The target is the sensory rhodopsin transducer from Actinomycetes.

Target sequence: MPTNETPPTQQIPGTRHTWWFPDGDLPEPVEGDRFVSHEALIVLNPAKQSSRLRLTFYWTDRPPTSFDHDIVVEGERVRCLRLDRLQDLGIDFTIPFRTQYAIRLDSSVPVFCQYGRLDSVQANLALMAAPSFG

Starting binder sequence: NNLTEEQREMLRAQLILMEQYIQFFADDYAEYKEANGGSSEEDDEIFEFQMEQLQEMKDRIEARLQ

Backbone model:
């Protein structure tokens, strides 16, 4: 369509308002002081406008947990959201060890998002596609 | 190369995300070592292997952009 309307907010391809990551699992260390990598969401905001993010955790055995708190990624910035340090994000919550969970991230503007986890055997790094959406 | 501009933008975004994750992974390991007064040879070998895998993935994406 033509560009003669109010300045269009053209969505950059690959960005989304909502991201789902269904395979979270924060493993507990085994055998003493062995290093165990932690999980993170990496969010890239390519827009000039700041993004306001909300996290929701889904569990296997209880209702979802969400928070009345915006996490901010400024325009044209990237931010690592450490899932083992939610307190650094202003969220007073700790994900329990050995708990299967899924994550929903909602953003006020479309962003790129990547879930990162490495274990002691192999790297598992993927750009997660959003679920089919209506 | 025959990538569309859309495909190139997505690969560039993936590189930025990977660079940030690589930094997080390195920082996480450094904090672990500081908290424990060092690290075992086994942990160092696993960490180095995983960093090499991440760098290789990043290199492949960079090559596609060229």
């Amino acid at each position: 369509m033509p560009t003669n309307e109010t300045p269009p907010t053209q969505q950059i391809p690959g960005t989304r308002h909502t991201w789902w990551f269904p395979d979270g699992d924060l493993p507990e260390p085994v055998e003493g002081d062995r290093f165990v990598s932690h999980e993170a969401l990496i969010v890239l905001n390519p827009a000039k406008q700041s993004s306001r993010l909300r996290l929701t955790f889904y569990w296997t055995d209880r209702p979802p947990t969400s928070f009345d708190h915006d996490i901010v990624v400024e325009g044209e910035r990237v931010r690592c959201l450490r899932l083992d340090r939610l307190q650094d994000l202003g969220i007073d919550f700790t994900i329990p060890f050995r708990t299967q969970y899924a994550i929903r991230l909602d953003s006020s503007v479309p962003v790129f998002c990547q879930y990162g986890r490495l274990d002691s055997v192999q790297a598992n790094l993927a750009l997660m596609a959003a679920p089919s959406f209506g | 190369n025959n990538l569309t501009e859309e495909q190139r933008e997505m690969l560039r975004a993936q590189l930025i995300l990977m660079e940030q994750y690589i930094q997080f992974f390195a920082d996480d390991y450094a904090e672990y070592k500081e908290a424990n007064g060092g690290s075992s040879e086994e942990d160092d070998e696993i960490f180095e292997f995983q960093m090499e895998q991440l760098q290789e993935m990043k290199d492949r994406i960079e090559a596609r952009l060229q």

All structures and outcomes described here are computed, by predicting each complex and assessing its interface, and none is measured.

## Mutant 1

Glu6Asp/Tyr21Glu/Phe24Met alters the binder's first helix. Glu6 rests on target Pro13, while Tyr21 lies against target Ile42, Gly116 and Leu118 and hydrogen-bonds to the backbone of the last. Phe24 covers target His38, Glu39, Ala40, Cys80 and Arg82.

This mutant should bind far less avidly than the starting design, which remains the running best. No reliable pose emerges. Placing a carboxylate among nonpolar groups may contribute, but the three effects cannot be separated.

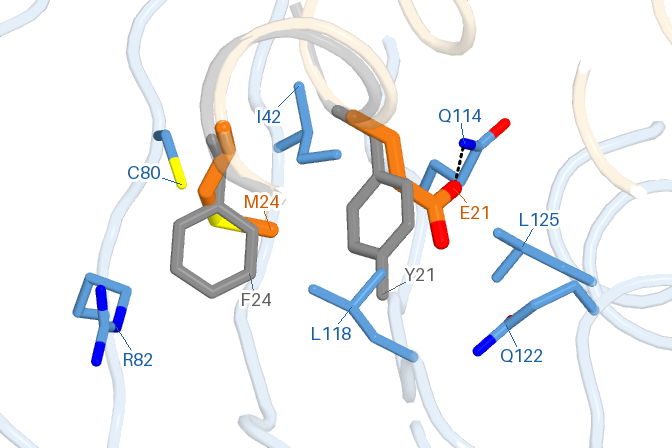
Tyr21Glu/Phe24Met, with old side chains in gray, new ones in orange, and target residues including Ile42, Cys80 and Leu118 in blue. In every panel, a dashed line is a polar contact in that particular model; some don't hold up in repeat predictions, and the text doesn't count them.

## Mutant 2

Tyr21Glu/Phe24Met/Gln53Met replaces the same two rings, over target Ile42 and Cys80, along with a second-helix glutamine that has no stable partner.

The mutant is predicted to perform far worse than the running best, and its placement is again uncertain. Suspicion falls on the shared pair of mutations, although neither is tested alone.

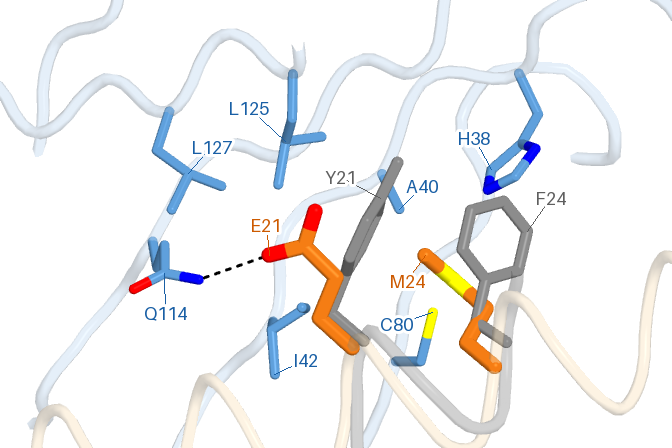
Tyr21Glu/Phe24Met with target His38, Ala40, Ile42 and Cys80.

## Mutant 3

In Tyr29Phe/Ile46Lys/Gln50Glu, the original residues touch target Phe35, Ser120 and Leu118, respectively. Gln50 also hydrogen-bonds to the backbone of target Asp119.

Our model suggests that these mutations greatly hinder recognition. Phe29 keeps its contact, but Lys46 and Glu50 only graze the target around Leu118 and Asp119. Charged residues may suit this loop poorly, at a cost that a new bond from binder Tyr21 to the target's Arg117 backbone does not repay.

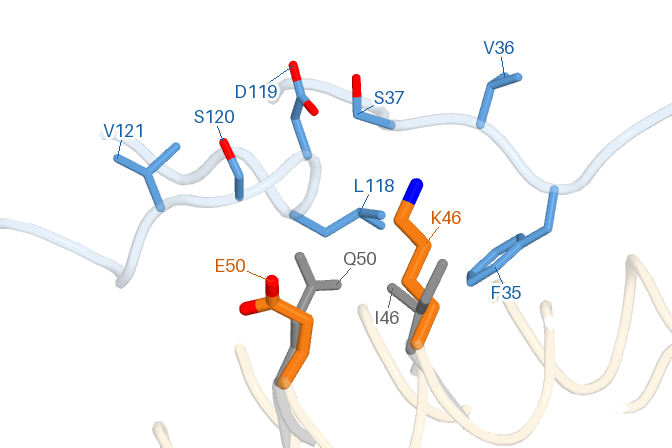
Ile46Lys/Gln50Glu with target Phe35, Leu118, Asp119 and Ser120.

## Mutant 4

Glu9Ile/Phe25His/Phe47Tyr changes a glutamate that brushes target Ile12 and Pro13, a ring seated on target Phe35, Ser37 and Leu118, and a second-helix ring without a lasting contact.

The combination amounts to a large downgrade in predicted binding, with no dependable pose. Phe25 is the most engaged of the three, so its replacement by a more polar ring is a possible, unproven cause.

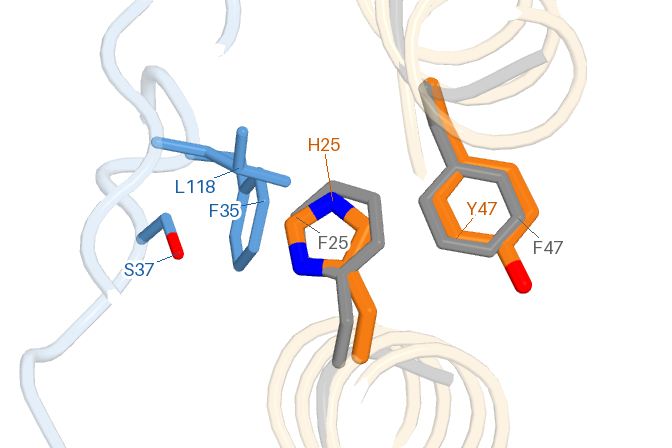
Phe25His/Phe47Tyr, laid onto the earlier design's pose, with target Phe35, Ser37 and Leu118.

## Mutant 5

Leu17Met/Gln20Glu/Gln50Arg includes two residues facing the target's strands: Leu17 meets target Ile42, Leu44 and Gln114, and Gln20 meets target Ile42 and Val78. Gln50 holds the target loop at Leu118 and Asp119.

This binder is expected to bind about as avidly as the running best and is not kept. Met17 additionally reaches target Phe112 and Cys113, Glu20 retains both partners, and Arg50 merely skims the loop. Gains on the strands may offset losses at the loop.

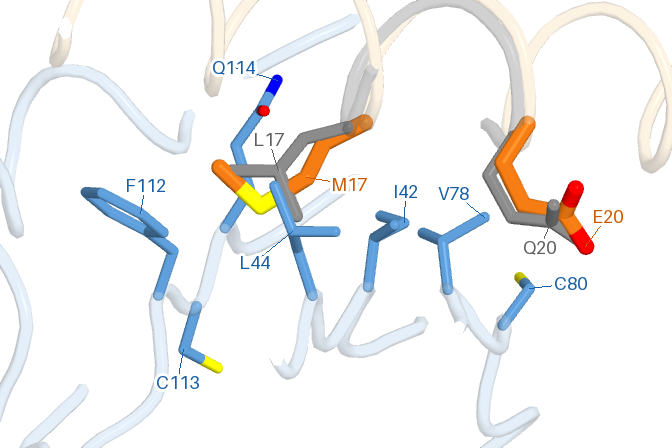
Leu17Met/Gln20Glu with target Ile42, Leu44, Val78 and Phe112.

## Mutant 6

Leu17Val/Phe24Tyr/Leu54Phe changes three hydrophobic contacts: Leu17 around target Leu44, Phe24 between target His38 and Cys80, and Leu54 on target Leu118 and Leu125.

In the model, this mutant performs worse than the running best, and the binder shifts. Val17 trades target Leu44 for Phe112, Tyr24 hydrogen-bonds to target Arg82 but leaves His38, and Phe54 disengages. Shape therefore seems to matter alongside hydrophobicity.

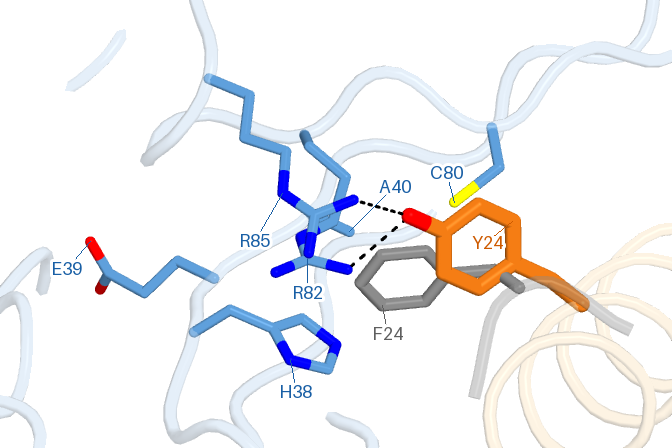
Phe24Tyr with target His38, Ala40, Cys80 and Arg82.

## Mutant 7

Tyr21Glu/Phe24Met/Phe25His replaces the central aromatic cluster of the first helix, which spans target Phe35, Ile42, Cys80 and Leu118.

The model suggests that recognition is essentially unaffected, and the running best stands. Glu21 hydrogen-bonds to target His38 and touches Ile42 and Leu127, Met24 occupies much of the former ring's site, and His25 keeps target Leu118. Each mutation has already appeared in a much poorer mutant, so their effects apparently depend on context, perhaps on the glutamate finding a polar partner.

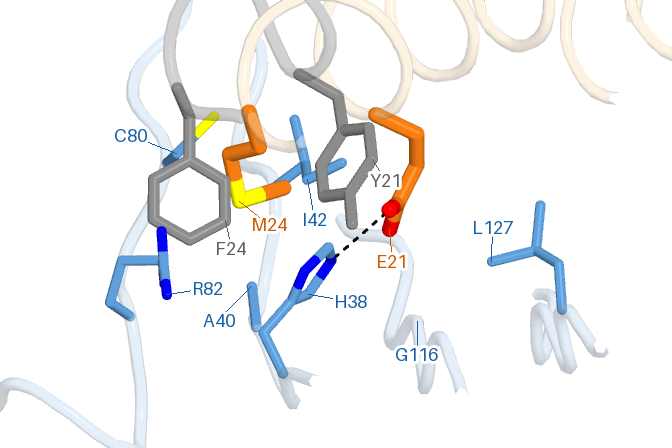
Tyr21Glu/Phe24Met with target His38, Ile42, Arg82 and Leu127.

## Mutant 8

Leu17Met/Tyr21Glu/Ile46Lys alters two residues that share target Ile42 and one that rests on target Ser120.

The set is best read as a major downgrade to modelled binding. Met17 broadens its contacts and Lys46 forms a salt bridge with target Asp33, but Glu21 retains only target Ile42. Here the glutamate has no hydrogen bond to the target, and the cost of desolvating it may outweigh the gains.

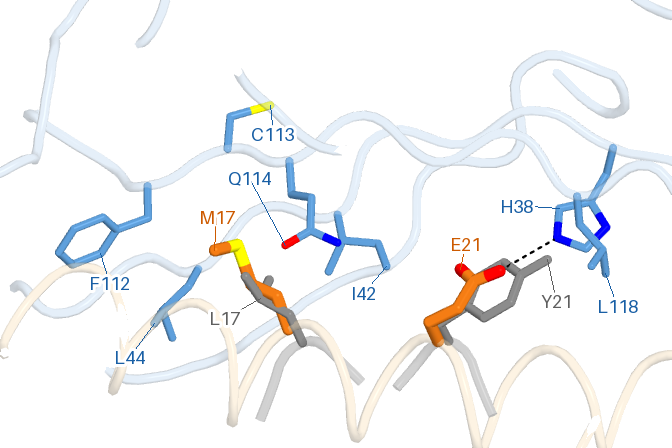
Leu17Met/Tyr21Glu with target His38, Ile42, Leu44 and Leu118.

## Mutant 9

In Tyr32Glu/Leu54Glu/Met57Leu, the outgoing tyrosine lies along target Asp33 to Phe35 and hydrogen-bonds to that backbone. Leu54 sits on target Leu118 and Leu125, the latter lightly touched by Met57.

The resulting binder should bind far less avidly than the running best. It cannot be placed with confidence, but exchanging two packing residues for carboxylates is plausibly costly, particularly opposite leucines.

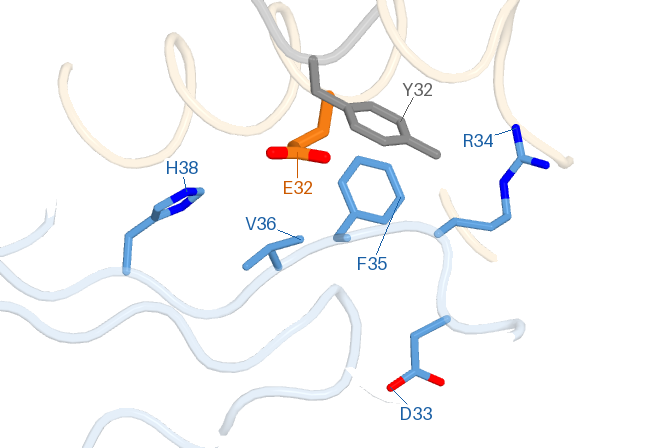
Tyr32Glu with target Asp33, Arg34 and Phe35.

## Mutant 10

Glu9Ile/Phe24Met/Phe47Tyr alters the glutamate grazing target Ile12 and Pro13, the ring between target His38 and Cys80, and the unengaged Phe47.

This mutant is predicted to perform better and becomes the running best. Ile9 settles on target Pro13, Met24 keeps target His38, Cys80 and Arg82, and Tyr47 brushes target Phe35. Binder Asp28 gains a salt bridge to target Arg85, although some other polar contacts disappear. Nonpolar packing on the proline may help, but the credit belongs to the set.

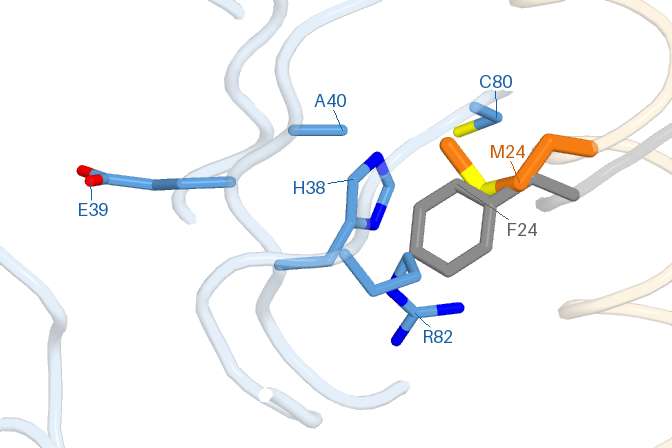
Phe24Met with target His38, Cys80 and Arg82.

## Mutant 11

Asp28Glu/Asn36Gly/Glu42Ala is made on this new background. Asp28 pairs with target Arg82 and Arg85, Asn36 just reaches target Gly32, and Glu42 pairs with target Arg34.

The mutant is expected to bind less avidly than the running best. Glu28 preserves both salt bridges, but the pose moves and neither Gly36 nor Ala42 holds the target. The lost charge pair could be responsible, as could the longer acid or glycine's weak helix propensity.

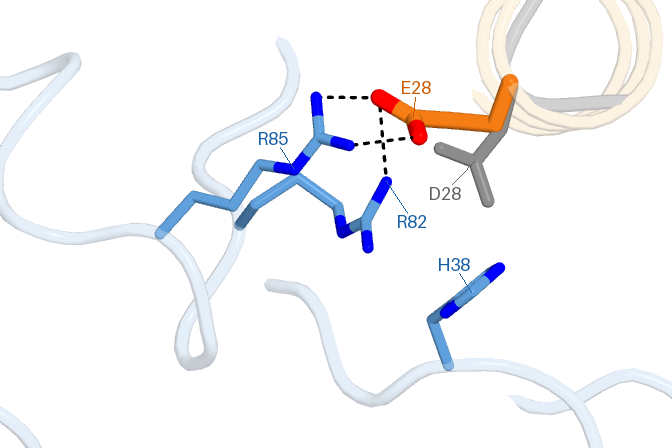
Asp28Glu with target His38, Arg82 and Arg85, the old binder laid onto the new pose.

## Mutant 12

Ile9Tyr/Ile16Phe/Leu17Val reshapes an aliphatic stripe, in which Ile9 contacts target Pro13, Ile16 contacts target Leu44 and Val78, and Leu17 contacts target Ile42 to Leu44 and Gln114.

Its computed performance falls far below that of the running best, and no trustworthy pose results. Two bulky rings together with a shortened side chain may prevent the helix from lying flat on the strands.

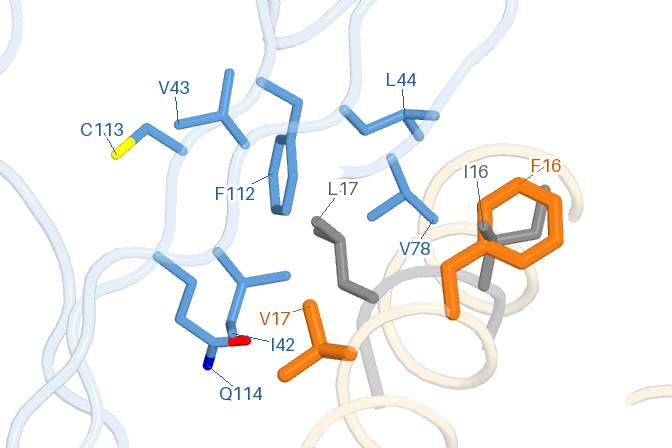
Ile16Phe/Leu17Val with target Ile42, Leu44, Val78 and Gln114.

## Mutant 13

Ala13Ser/Leu17Ile/Tyr32Met changes the alanine against target Phe112, the leucine on the target's Ile42 strand, and the tyrosine beside target Arg34 and Phe35.

Our model indicates that recognition is severely hindered. Ser13 and Met32 keep their partners, whereas Ile17 loses target Val43 and Leu44. Beta-branching at position 17 or a hydroxyl against an aromatic ring may be unfavorable, though these modest changes hardly explain so large a drop.

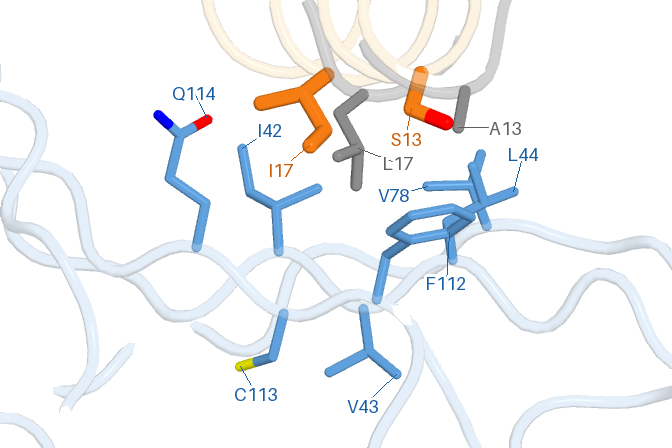
Ala13Ser/Leu17Ile with target Ile42, Val43, Leu44 and Phe112.

## Mutant 14

Gln20Ala/Glu31Ala/Tyr32Arg replaces a glutamine on target Ile42 and Val78, a glutamate paired with target Arg85, and the tyrosine on target Arg34 and Phe35.

These mutations count as an upgrade to predicted binding, and all three pass into the running best. Ala20 keeps target Val78, Ala31 makes no stable contact, and Arg32 only skims target Val36 and His38. Contacts are mostly lost and do not explain the gain; alanine may stabilize the helix or avoid the burial of a polar group.

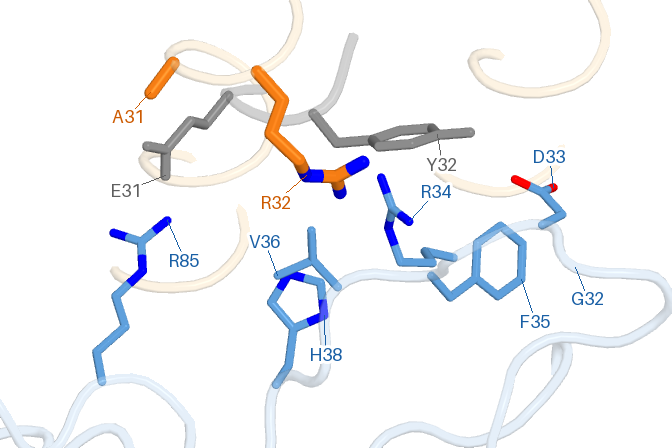
Glu31Ala/Tyr32Arg with target Arg34, Phe35, Val36, His38 and Arg85.

## Mutant 15

In Ala13Val/Tyr21Leu/Phe25Thr, the original alanine faces target Phe112 and the phenylalanine faces target His38 and Leu118. Tyr21 now hydrogen-bonds to the target's His38 backbone amid Ala40, Ile42, Gly116, Leu118 and Leu125.

This binder should bind much less avidly than the running best, and its pose is unresolved. Removing both rings probably leaves the interface underfilled, while valine and threonine are relatively poor helix formers.

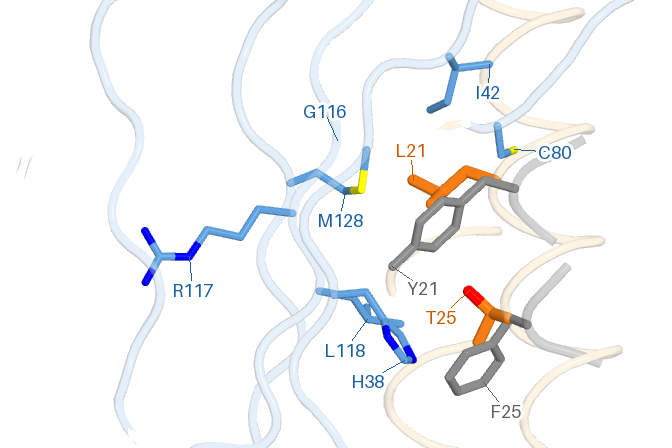
Tyr21Leu/Phe25Thr with target His38, Ile42, Gly116 and Leu118.

## Mutant 16

Ala13Trp/Leu17Ile/Ile46Met again changes the residues on target Phe112 and the Ile42 strand, together with Ile46, which now lacks a steady partner.

The mutant is predicted to fare far worse than the running best. Trp13 adds target Ile12, Leu44 and Pro46, yet Ile17 again loses target Val43 and Leu44, and binder Ile9 leaves target Pro13. The indole may act as a wedge, although Leu17Ile is an equally plausible cause.

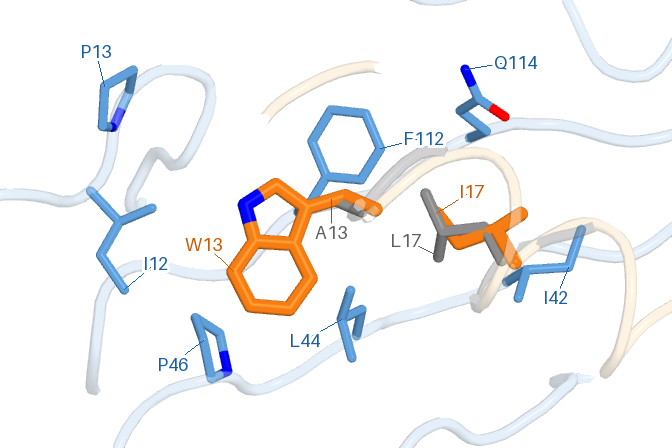
Ala13Trp/Leu17Ile with target Ile12, Leu44, Pro46 and Phe112.

## Mutant 17

Ile9Val/Gln14Tyr/Ala20Ile shortens the residue on target Pro13 and enlarges two others, one glancing off target Gln114 and one resting on target Val78.

The model points to strongly impaired recognition and offers no convincing pose. Added bulk at position 14 or 20 may crowd the target's strands.

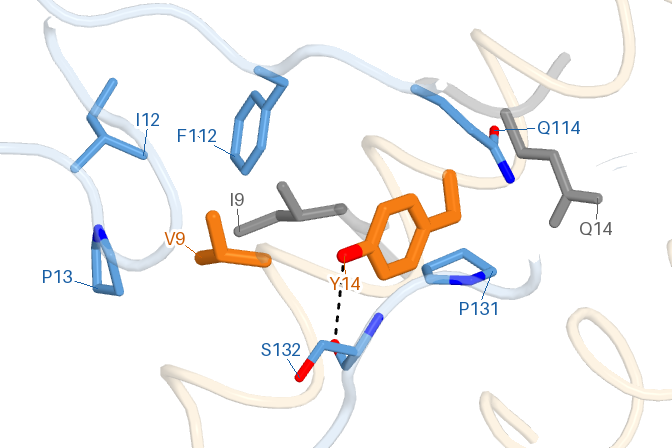
Ile9Val/Gln14Tyr with target Ile12, Pro13, Phe112 and Gln114.

## Mutant 18

Arg32Asp/Ile46Glu/Gln50Met concerns the periphery. Arg32 brushes target Val36 and His38, Ile46 is unengaged, and Gln50 grazes target Leu118, Ser120 and Val121.

The change can be regarded as neutral for predicted binding and is not carried forward. Asp32 forms a salt bridge with target Arg34, and Met50 nestles among target Phe35, Leu118, Ser120 and Ala123. Glu46, however, approaches target Asp33, and that repulsion may cancel the gains.

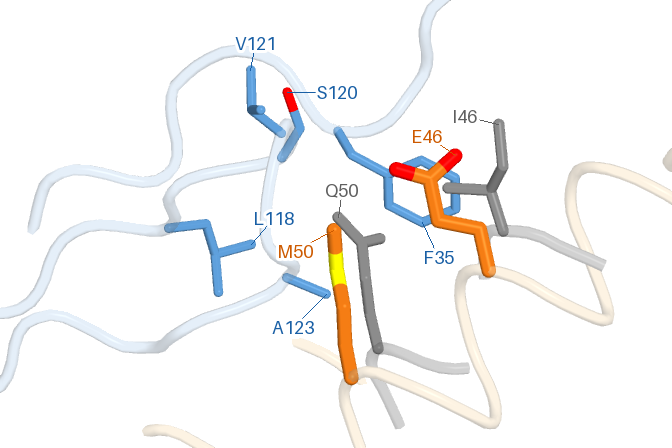
Ile46Glu/Gln50Met with target Phe35, Leu118, Ser120 and Ala123.

## Mutant 19

Ile9Glu/Tyr21Phe/Gln50Asn reverts the residue on target Pro13, removes the hydroxyl from the tyrosine bonded to target His38, and shortens the glutamine near target Leu118.

The mutant is expected to bind less avidly than the running best. Asn50 contacts target Leu118, but Glu9 disengages, and Phe21 stays in its site without the hydrogen bond. Either loss could account for the decline.

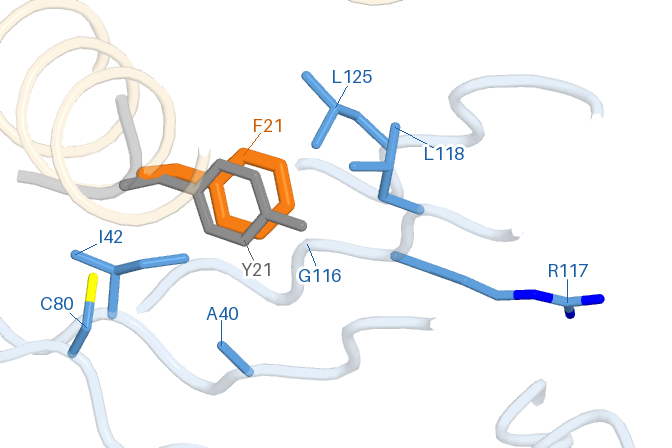
Tyr21Phe with target Ala40, Ile42, Gly116 and Leu118.

## What the predictions favor

The best design overall is mutant 14, which differs from the start by Glu9Ile/Gln20Ala/Phe24Met/Glu31Ala/Tyr32Arg/Phe47Tyr and has a confidently predicted interface.

Final binder sequence: NNLTEEQRIMLRAQLILMEAYIQMFADDYAARKEANGGSSEEDDEIYEFQMEQLQEMKDRIEARLQ

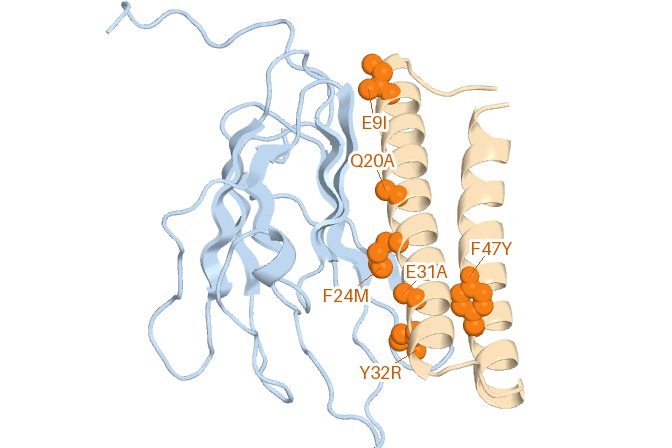
The whole final complex, with the target in pale blue, the binder in pale orange and side chains that differ from the start as orange spheres.

The predictions favor a first helix with a closely fitted, largely nonpolar face. Binder Ile9 and Met10 cover target Pro13, a small Ala13 faces target Phe112, and binder Ile16, Leu17 and Ala20 lie across target Ile42, Leu44 and Val78. At the center, binder Tyr21 combines ring packing with a hydrogen bond to the target backbone, flanked by Met24 and Phe25 against target His38. An acid at binder position 28 pairs with target Arg82 and Arg85. The second helix adds hydrophobic support through Phe49, Leu54 and Met57, around target Val121 and Leu125.

The predictions disfavor valine or isoleucine at binder position 17, lysine at 46, replacement of Ala13 or Leu54, and bulkier hydrophobic residues at 14, 16 or 20. Replacing binder Tyr21 or Phe25 is tolerated in only one combination. Because every mutant carries several mutations, these preferences remain inferences, but together they suggest that a close fit along the first helix matters more than additional peripheral contacts.